Biochemist: What surface does this nanobody cover on its target, a NIPSNAP domain-containing protein? Here are the sequences.

Target: MITCHLKYVIDPYQLPAFEAYGKLWIDLVNRMGGVHHGYFLPSEGANNIAYALFSFESLAAYEQYRTASQTDPECIAAFALAEQQRFILSYERSFLRPMLG

Starting nanobody: QVQLQESGGGLVQAGGSLRLSCTTSGFTSKILFLSWFRQAPGEEREFVGAIITIDDGTYYADSVKGRFTISRDNAKNTFYLQMNSLKTEDTAVYYCAAYESSSSRRSRGKSPFYWGQGTQVTVSS

Computed backbone of the complex, before any changes:
Amino acid sequence: MITCHLKYVIDPYQLPAFEAYGKLWIDLVNRMGGVHHGYFLPSEGANNIAYALFSFESLAAYEQYRTASQTDPECIAAFALAEQQRFILSYERSFLRPMLG
Amino acid sequence: QVQLQESGGGLVQAGGSLRLSCTTSGFTSKILFLSWFRQAPGEEREFVGAIITIDDGTYYADSVKGRFTISRDNAKNTFYLQMNSLKTEDTAVYYCAAYESSSSRRSRGKSPFYWGQGTQVTVSS
Repeated sequence: MITCHLKYVIDPYQLPAFEAYGKLWIDLVNRMGGVHHGYFLPSEGANNIAYALFSFESLAAYEQYRTASQTDPECIAAFALAEQQRFILSYERSFLRPMLG
Repeated sequence: QVQLQESGGGLVQAGGSLRLSCTTSGFTSKILFLSWFRQAPGEEREFVGAIITIDDGTYYADSVKGRFTISRDNAKNTFYLQMNSLKTEDTAVYYCAAYESSSSRRSRGKSPFYWGQGTQVTVSS
């Protein structure tokens, strides 16, 4: 089991679009063999930092997911949304070993 | 039962215009995101454009930007794709697909989108 941790720097004036994007990716990751643990949106403190966590059985499974997503029509729509609207300014991706109890 | 039905396809000459409709029914929660796709024979399905219903923000693939416009009429539960300055390379089956706000109603492993059946657009030279 491997967990992908994403830290997003977002445009705070486009938070509703980022929320729609996040909800879509929760479902897409779950459809494509992962387990999405959710998005964590700005509340108190910085108004432009968000996080997401999702897991796959292995890095090989994650790689298969990434490759499949490049030709999946629903994923392409989601990527195009982020690319054209520019609500994600930058991100940092890390892969972690989960310890869930 | 959730349904999307595309209509308005047909034969049009290059340089012409056509408006496609996507009529939606059976949704029990708000459509957050509606996308248009197209597929030409022997090719993979291609993203065309989308509308985010929260603020009606739209965006388009580079190949259609400036020529195609997405809009909606909530009273008719209908989304539109206005296609102007049509080219022969725009020939394809056009599909609409909608993402509904309530993801808790979908089983894990299923597509989050509802897809229409498609409508044929043919652009002749």

Structural biologist: It covers a mostly helical face, where leucines and alanines lie among polar and charged side chains. All the structures and outcomes we discuss are computed predictions, with no measurement behind them. Residues are numbered sequentially along each chain, without an antibody numbering scheme. Each variant is made from, and compared with, the best design so far, which we call the reference.

Biochemist: Take G109A, in the binder's CDR3. What is the glycine near, and how does the variant fare?

Structural biologist: G109 only grazes the target's N30 and R31. The substitution is predicted to be neutral, so the reference stays. Alanine makes no lasting contact, and its methyl group presumably has little to offer here.

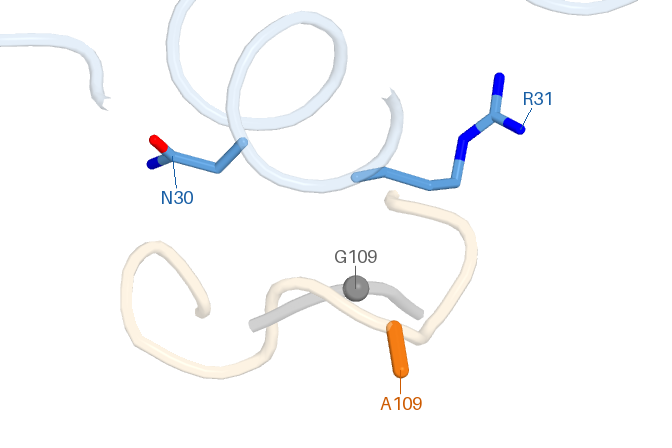
G109A beside target N30 and R31, with the old side chain gray, the new one orange and the target's residues blue. These views use one predicted model apiece and draw its polar contacts as dashes; the text goes by what most predictions agree on, which may be fewer bonds.

Biochemist: What about P112H, in the same loop?

Structural biologist: The proline rests against the target's L24, D27 and L28. With histidine, predicted binding is far weaker. No reliable bound arrangement emerges, so I can only infer that a larger, polar ring fits poorly against those leucines, or that the loop needs proline's rigidity.

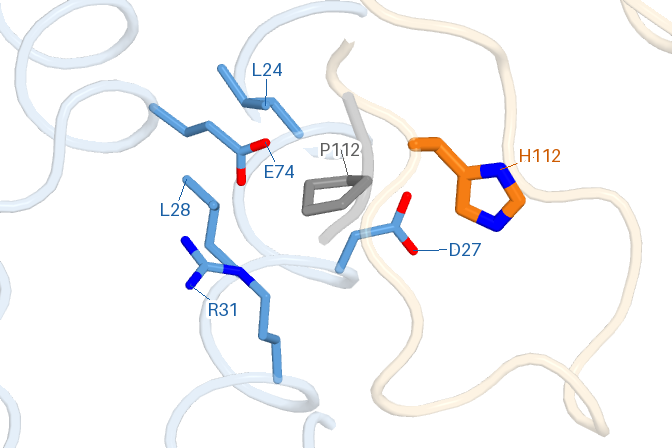
P112H with target L24, D27, L28, R31 and E74.

Biochemist: And R108S?

Structural biologist: This CDR3 arginine lies against target N30 and hydrogen-bonds to the backbone of target G34. The variant ranks about level with the reference. Serine keeps neither contact, which suggests that both are dispensable.

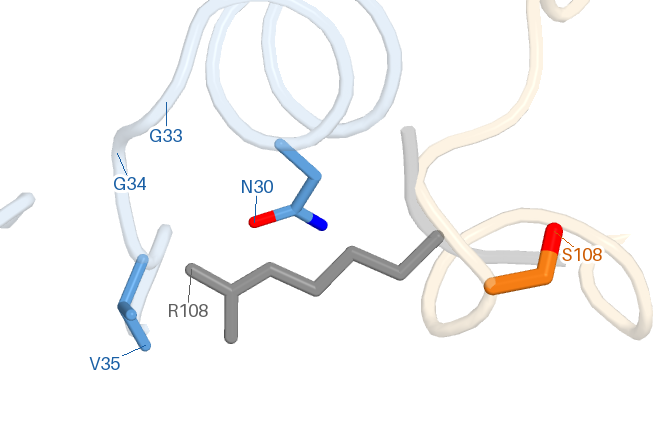
R108S with target N30, G33, G34 and V35.

Biochemist: How does Y99E compare?

Structural biologist: Y99, also in CDR3, lies across the target's K23, L24 and D27, hydrogen-bonding to D27 and the K23 backbone. Computed binding goes down sharply. The variant's placement is uncertain, but glutamate would remove the aromatic surface and bring a negative charge toward D27, and either could explain the drop.

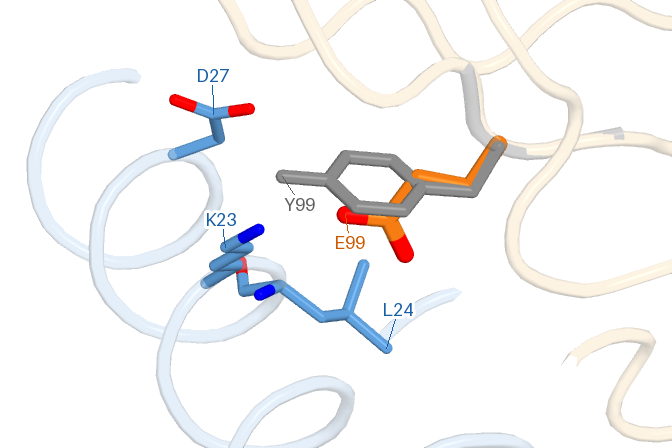
Y99E laid onto the reference pose, with target K23, L24 and D27.

Biochemist: What happens with S111F?

Structural biologist: This CDR3 serine forms a hydrogen bond with target E74. The variant is far inferior by the score. There is no trustworthy pose to inspect, though phenylalanine cannot make that bond and probably needs more room than the site offers.

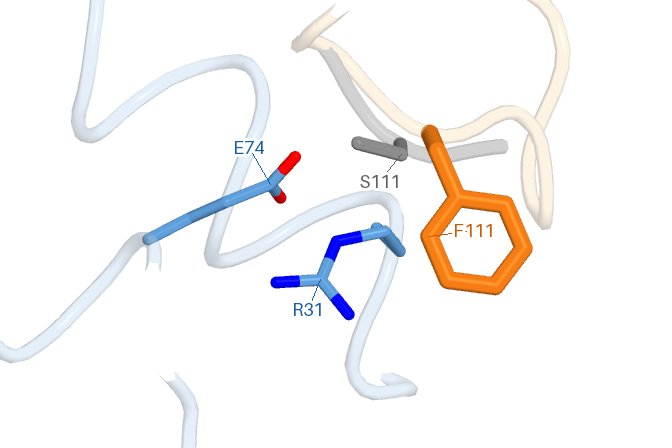
S111F with target R31 and E74.

Biochemist: And S111T, at the same position?

Structural biologist: Again the starting point is serine's bond to target E74, and again the variant ranks far lower. It cannot be placed with confidence either. Since threonine keeps a hydroxyl, that group alone seems insufficient; the extra methyl may crowd the site or bend the loop.

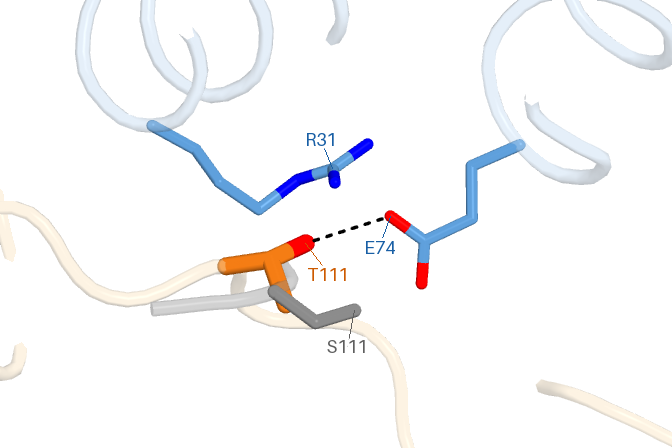
S111T with target R31 and E74.

Biochemist: What does S103D do?

Structural biologist: S103 sits in CDR3 without a persistent target contact. Predicted binding is essentially unchanged. Aspartate finds no partner either, so the added charge probably stays clear of the interface.

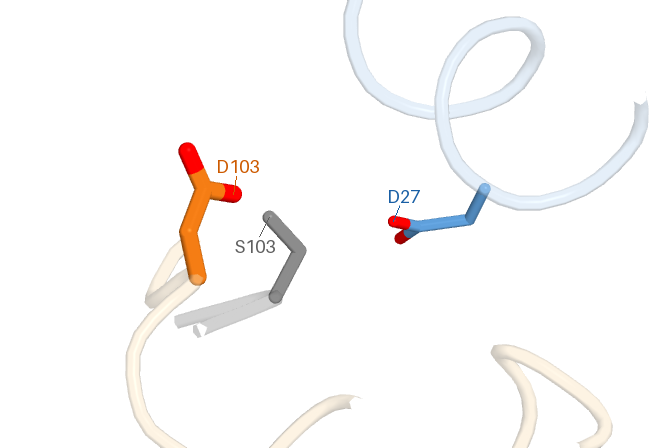
S103D with target D27.

Biochemist: Over in CDR1, what about F33I?

Structural biologist: The binder's F33 presses on target L24, A77 and L81. Computed binding goes up by a large margin, and this variant becomes the reference. Isoleucine only brushes L24 and L81, so its own contacts don't explain the gain. Perhaps the bulky ring was keeping the rest of the binder from settling against the helices.

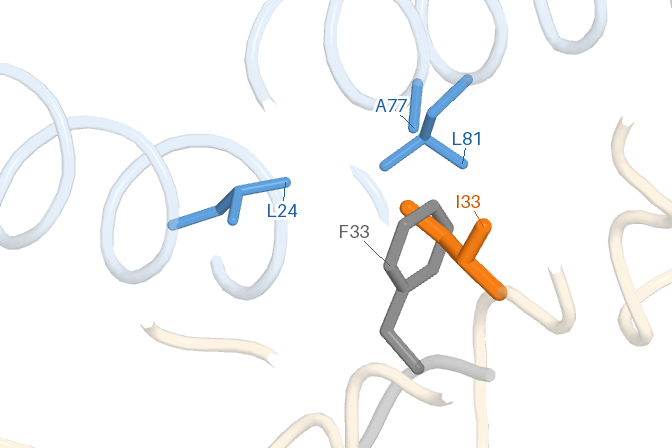
F33I with target L24, A77 and L81.

Biochemist: With I33 carried forward, how does S111N fare?

Structural biologist: The serine still bonds to target E74, and replacing it is predicted to be strongly deleterious. Asparagine just skims target R31 and E74. The backbone of binder F113 gains a hydrogen bond to E74, but that apparently cannot make up for the serine.

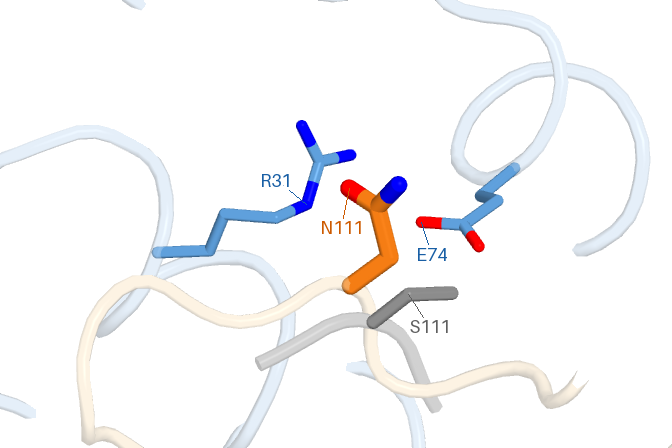
S111N with target R31 and E74.

Biochemist: What about I52Y, in CDR2?

Structural biologist: In this reference, I52 leans on the target's L81 and Q85. The variant ranks about the same, and isoleucine stays. Tyrosine retains L81 and hydrogen-bonds to the backbone of target A77 while giving up Q85, which may be a roughly even trade.

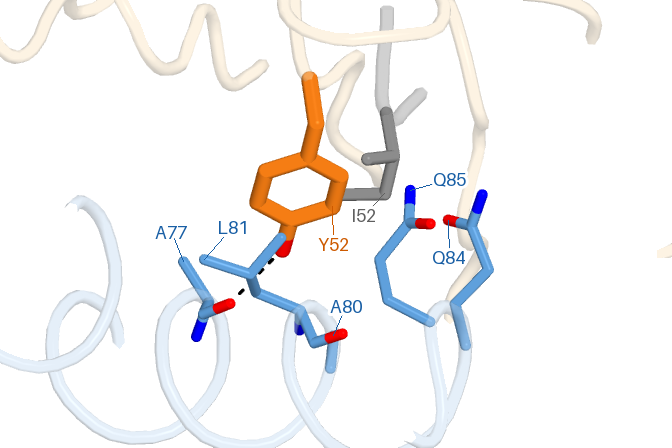
I52Y with target A77, A80, L81, Q84 and Q85.

Biochemist: And I54V, further along that loop?

Structural biologist: I54 touches target P16 in the starting design, but has no stable contact in the current reference. Predicted binding is much stronger with valine, making this the new reference. V54 nestles against target P16 and A17, and the binder's framework residue F37 gains contact with target E74. The shorter side chain may let the whole binder seat a little differently.

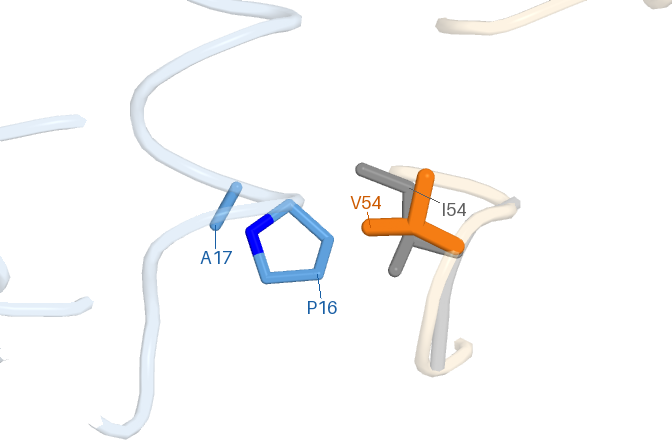
I54V with target P16 and A17, the previous binder laid onto the new pose.

Biochemist: On the design with I33 and V54, what does I52V do?

Structural biologist: I52 now reaches the target's A17, A20 and L81. The substitution is predicted to be neutral and isn't kept. Valine holds only L81, so the contacts with the alanines appear to add little.

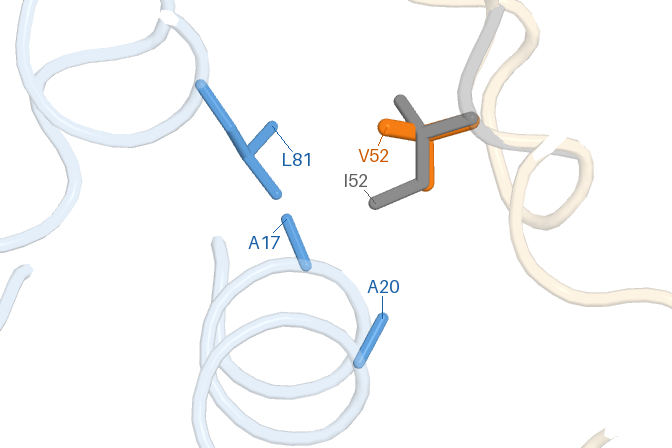
I52V with target A17, A20 and L81.

Biochemist: How about S111Y?

Structural biologist: Serine's partner remains target E74. The variant ranks far below the reference. Tyrosine lies against target R31 and E74, and the backbone of binder F113 bonds to E74. However, binder F37 loses E74, and the backbone hydrogen bonds from binder T58 to target Q85 and from binder Y60 to target Q84 disappear. Accommodating the ring seems to shift the binder at the expense of distant contacts.

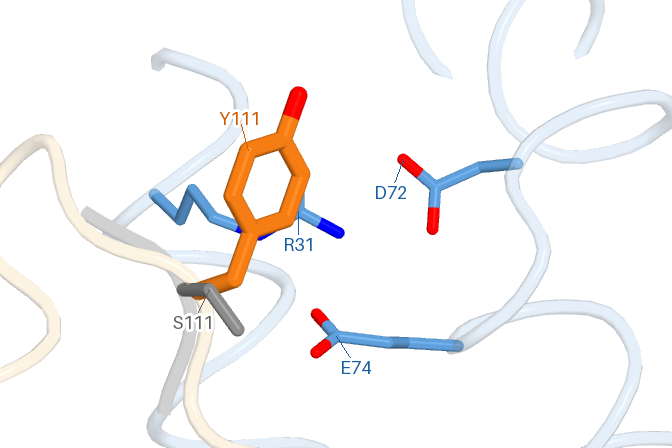
S111Y with target R31, D72 and E74.

Biochemist: What is the prediction for D55N?

Structural biologist: This CDR2 aspartate has no consistent contact with the target. The variant is superior by the score, a clear gain though smaller than the earlier ones, and it becomes the reference. Asparagine lightly touches target Q14, A17 and Q85. Such faint contacts explain little, but a neutral amide may be easier than a carboxylate to shield from water beside those uncharged residues.

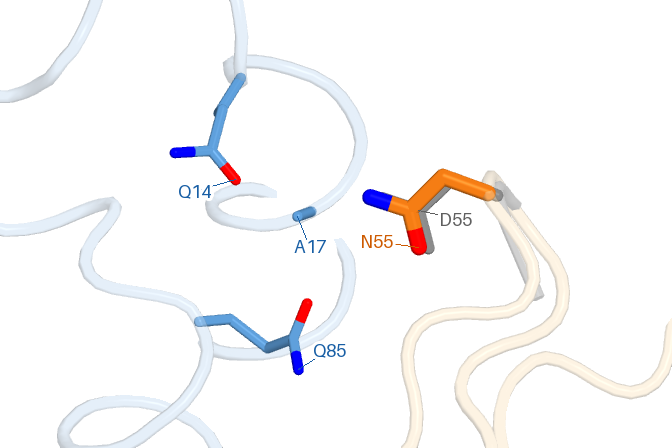
D55N with target Q14, A17 and Q85.

Biochemist: With N55 also in place, what about G109Q?

Structural biologist: The glycine is just within reach of target N30 and R31. Computed binding holds about steady, and so the reference stands. Glutamine merely grazes R31, and probably points mostly into solvent.

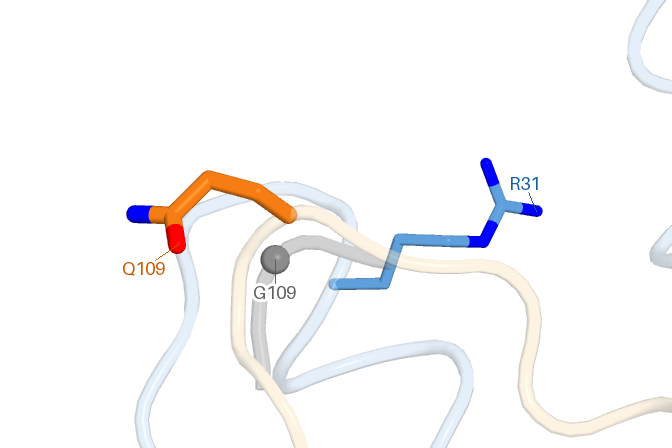
G109Q with target R31.

Biochemist: How does I52Y fare on this reference?

Structural biologist: Here the isoleucine sits against target A17, A20 and L81. This time predicted binding is far weaker. Tyrosine keeps those partners and adds a hydrogen bond to the A17 backbone, but binder V54 loses target P16 and A17, and the binder's framework F47 loses target A80. The same substitution is neutral before V54 and N55 are introduced, so I infer that CDR2 now sits with less room for a large ring.

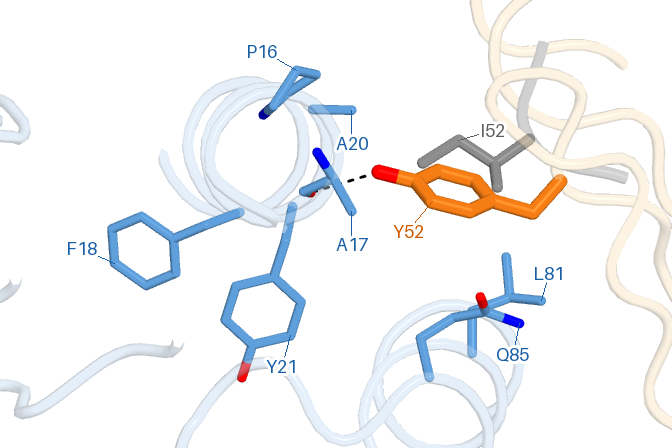
I52Y with target P16, A17, F18, A20, Y21, L81 and Q85.

Biochemist: And K110R, in CDR3?

Structural biologist: The lysine makes only glancing contact with target R31. The variant is about equal by the score and isn't carried forward. Arginine has the same charge and the same marginal contact, so the target presumably sees little difference.

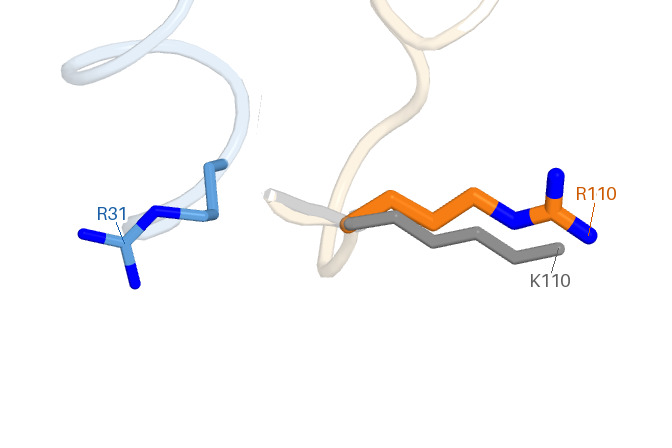
K110R with target R31.

Biochemist: What happens with G109P?

Structural biologist: G109 still only brushes target N30 and R31. Computed binding goes down steeply. Proline has no lasting target contact, and although binder R105 gains a salt bridge to target D27, binder F37 loses target E74. Since alanine and glutamine are tolerated here, the likely cause is proline's restricted backbone or missing amide hydrogen reshaping CDR3.

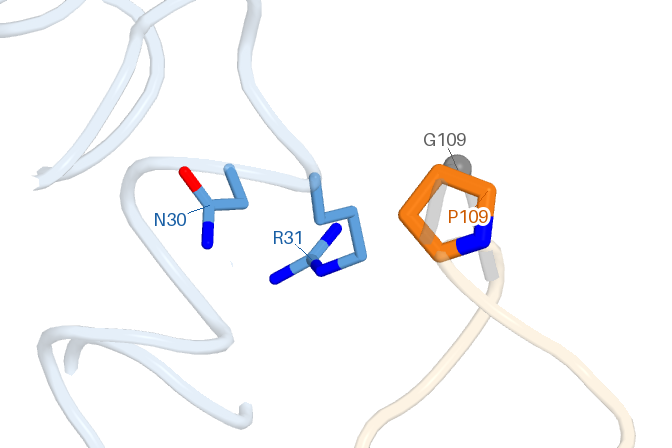
G109P with target N30 and R31.

Biochemist: Which design ranks highest overall?

Structural biologist: The one carrying F33I, I54V and D55N. It ranks far higher than the start, and its interface is predicted with confidence.

Its sequence is: QVQLQESGGGLVQAGGSLRLSCTTSGFTSKILILSWFRQAPGEEREFVGAIITVNDGTYYADSVKGRFTISRDNAKNTFYLQMNSLKTEDTAVYYCAAYESSSSRRSRGKSPFYWGQGTQVTVSS

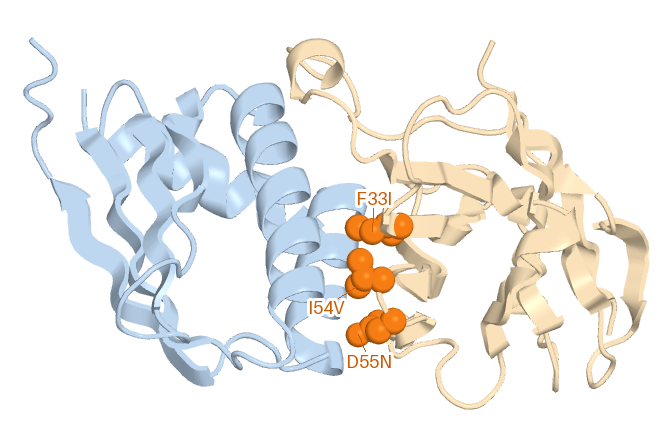
The whole final complex, with the target pale blue, the binder pale orange and the side chains that differ from the start as orange spheres.

Biochemist: So what does this target want from a binder?

Structural biologist: In CDR3, the predictions favor tyrosine at 99, packing and hydrogen-bonding along target K23, L24 and D27; a small serine at 111, bonded to target E74; and proline at 112, against target D27 and L28. Every replacement tried at those positions ranks far lower, even threonine for serine.

In CDR1 and CDR2, they favor modest aliphatic side chains facing the target's leucines and alanines: isoleucine at 33, isoleucine or valine at 52, and valine at 54 against target P16 and A17. Neutral asparagine is preferred to aspartate at binder position 55.

The modelled interface also uses the binder's aromatic F37, F113 and W115 around target E74, its F47 and Y59 around target A80, and backbone bonds from its T58 and Y60 to target Q85 and Q84, though no variant changes those positions. Binder positions 103, 108 and 110 accept the substitutions tried, without gain.

The predictions argue against glutamate at binder position 99, anything larger than serine at 111, histidine at 112, proline at 109, phenylalanine at 33, and tyrosine at 52 once V54 and N55 are present. On this helical face, they tend to favor a side chain that lets the whole binder sit well over a larger one that makes more contacts of its own.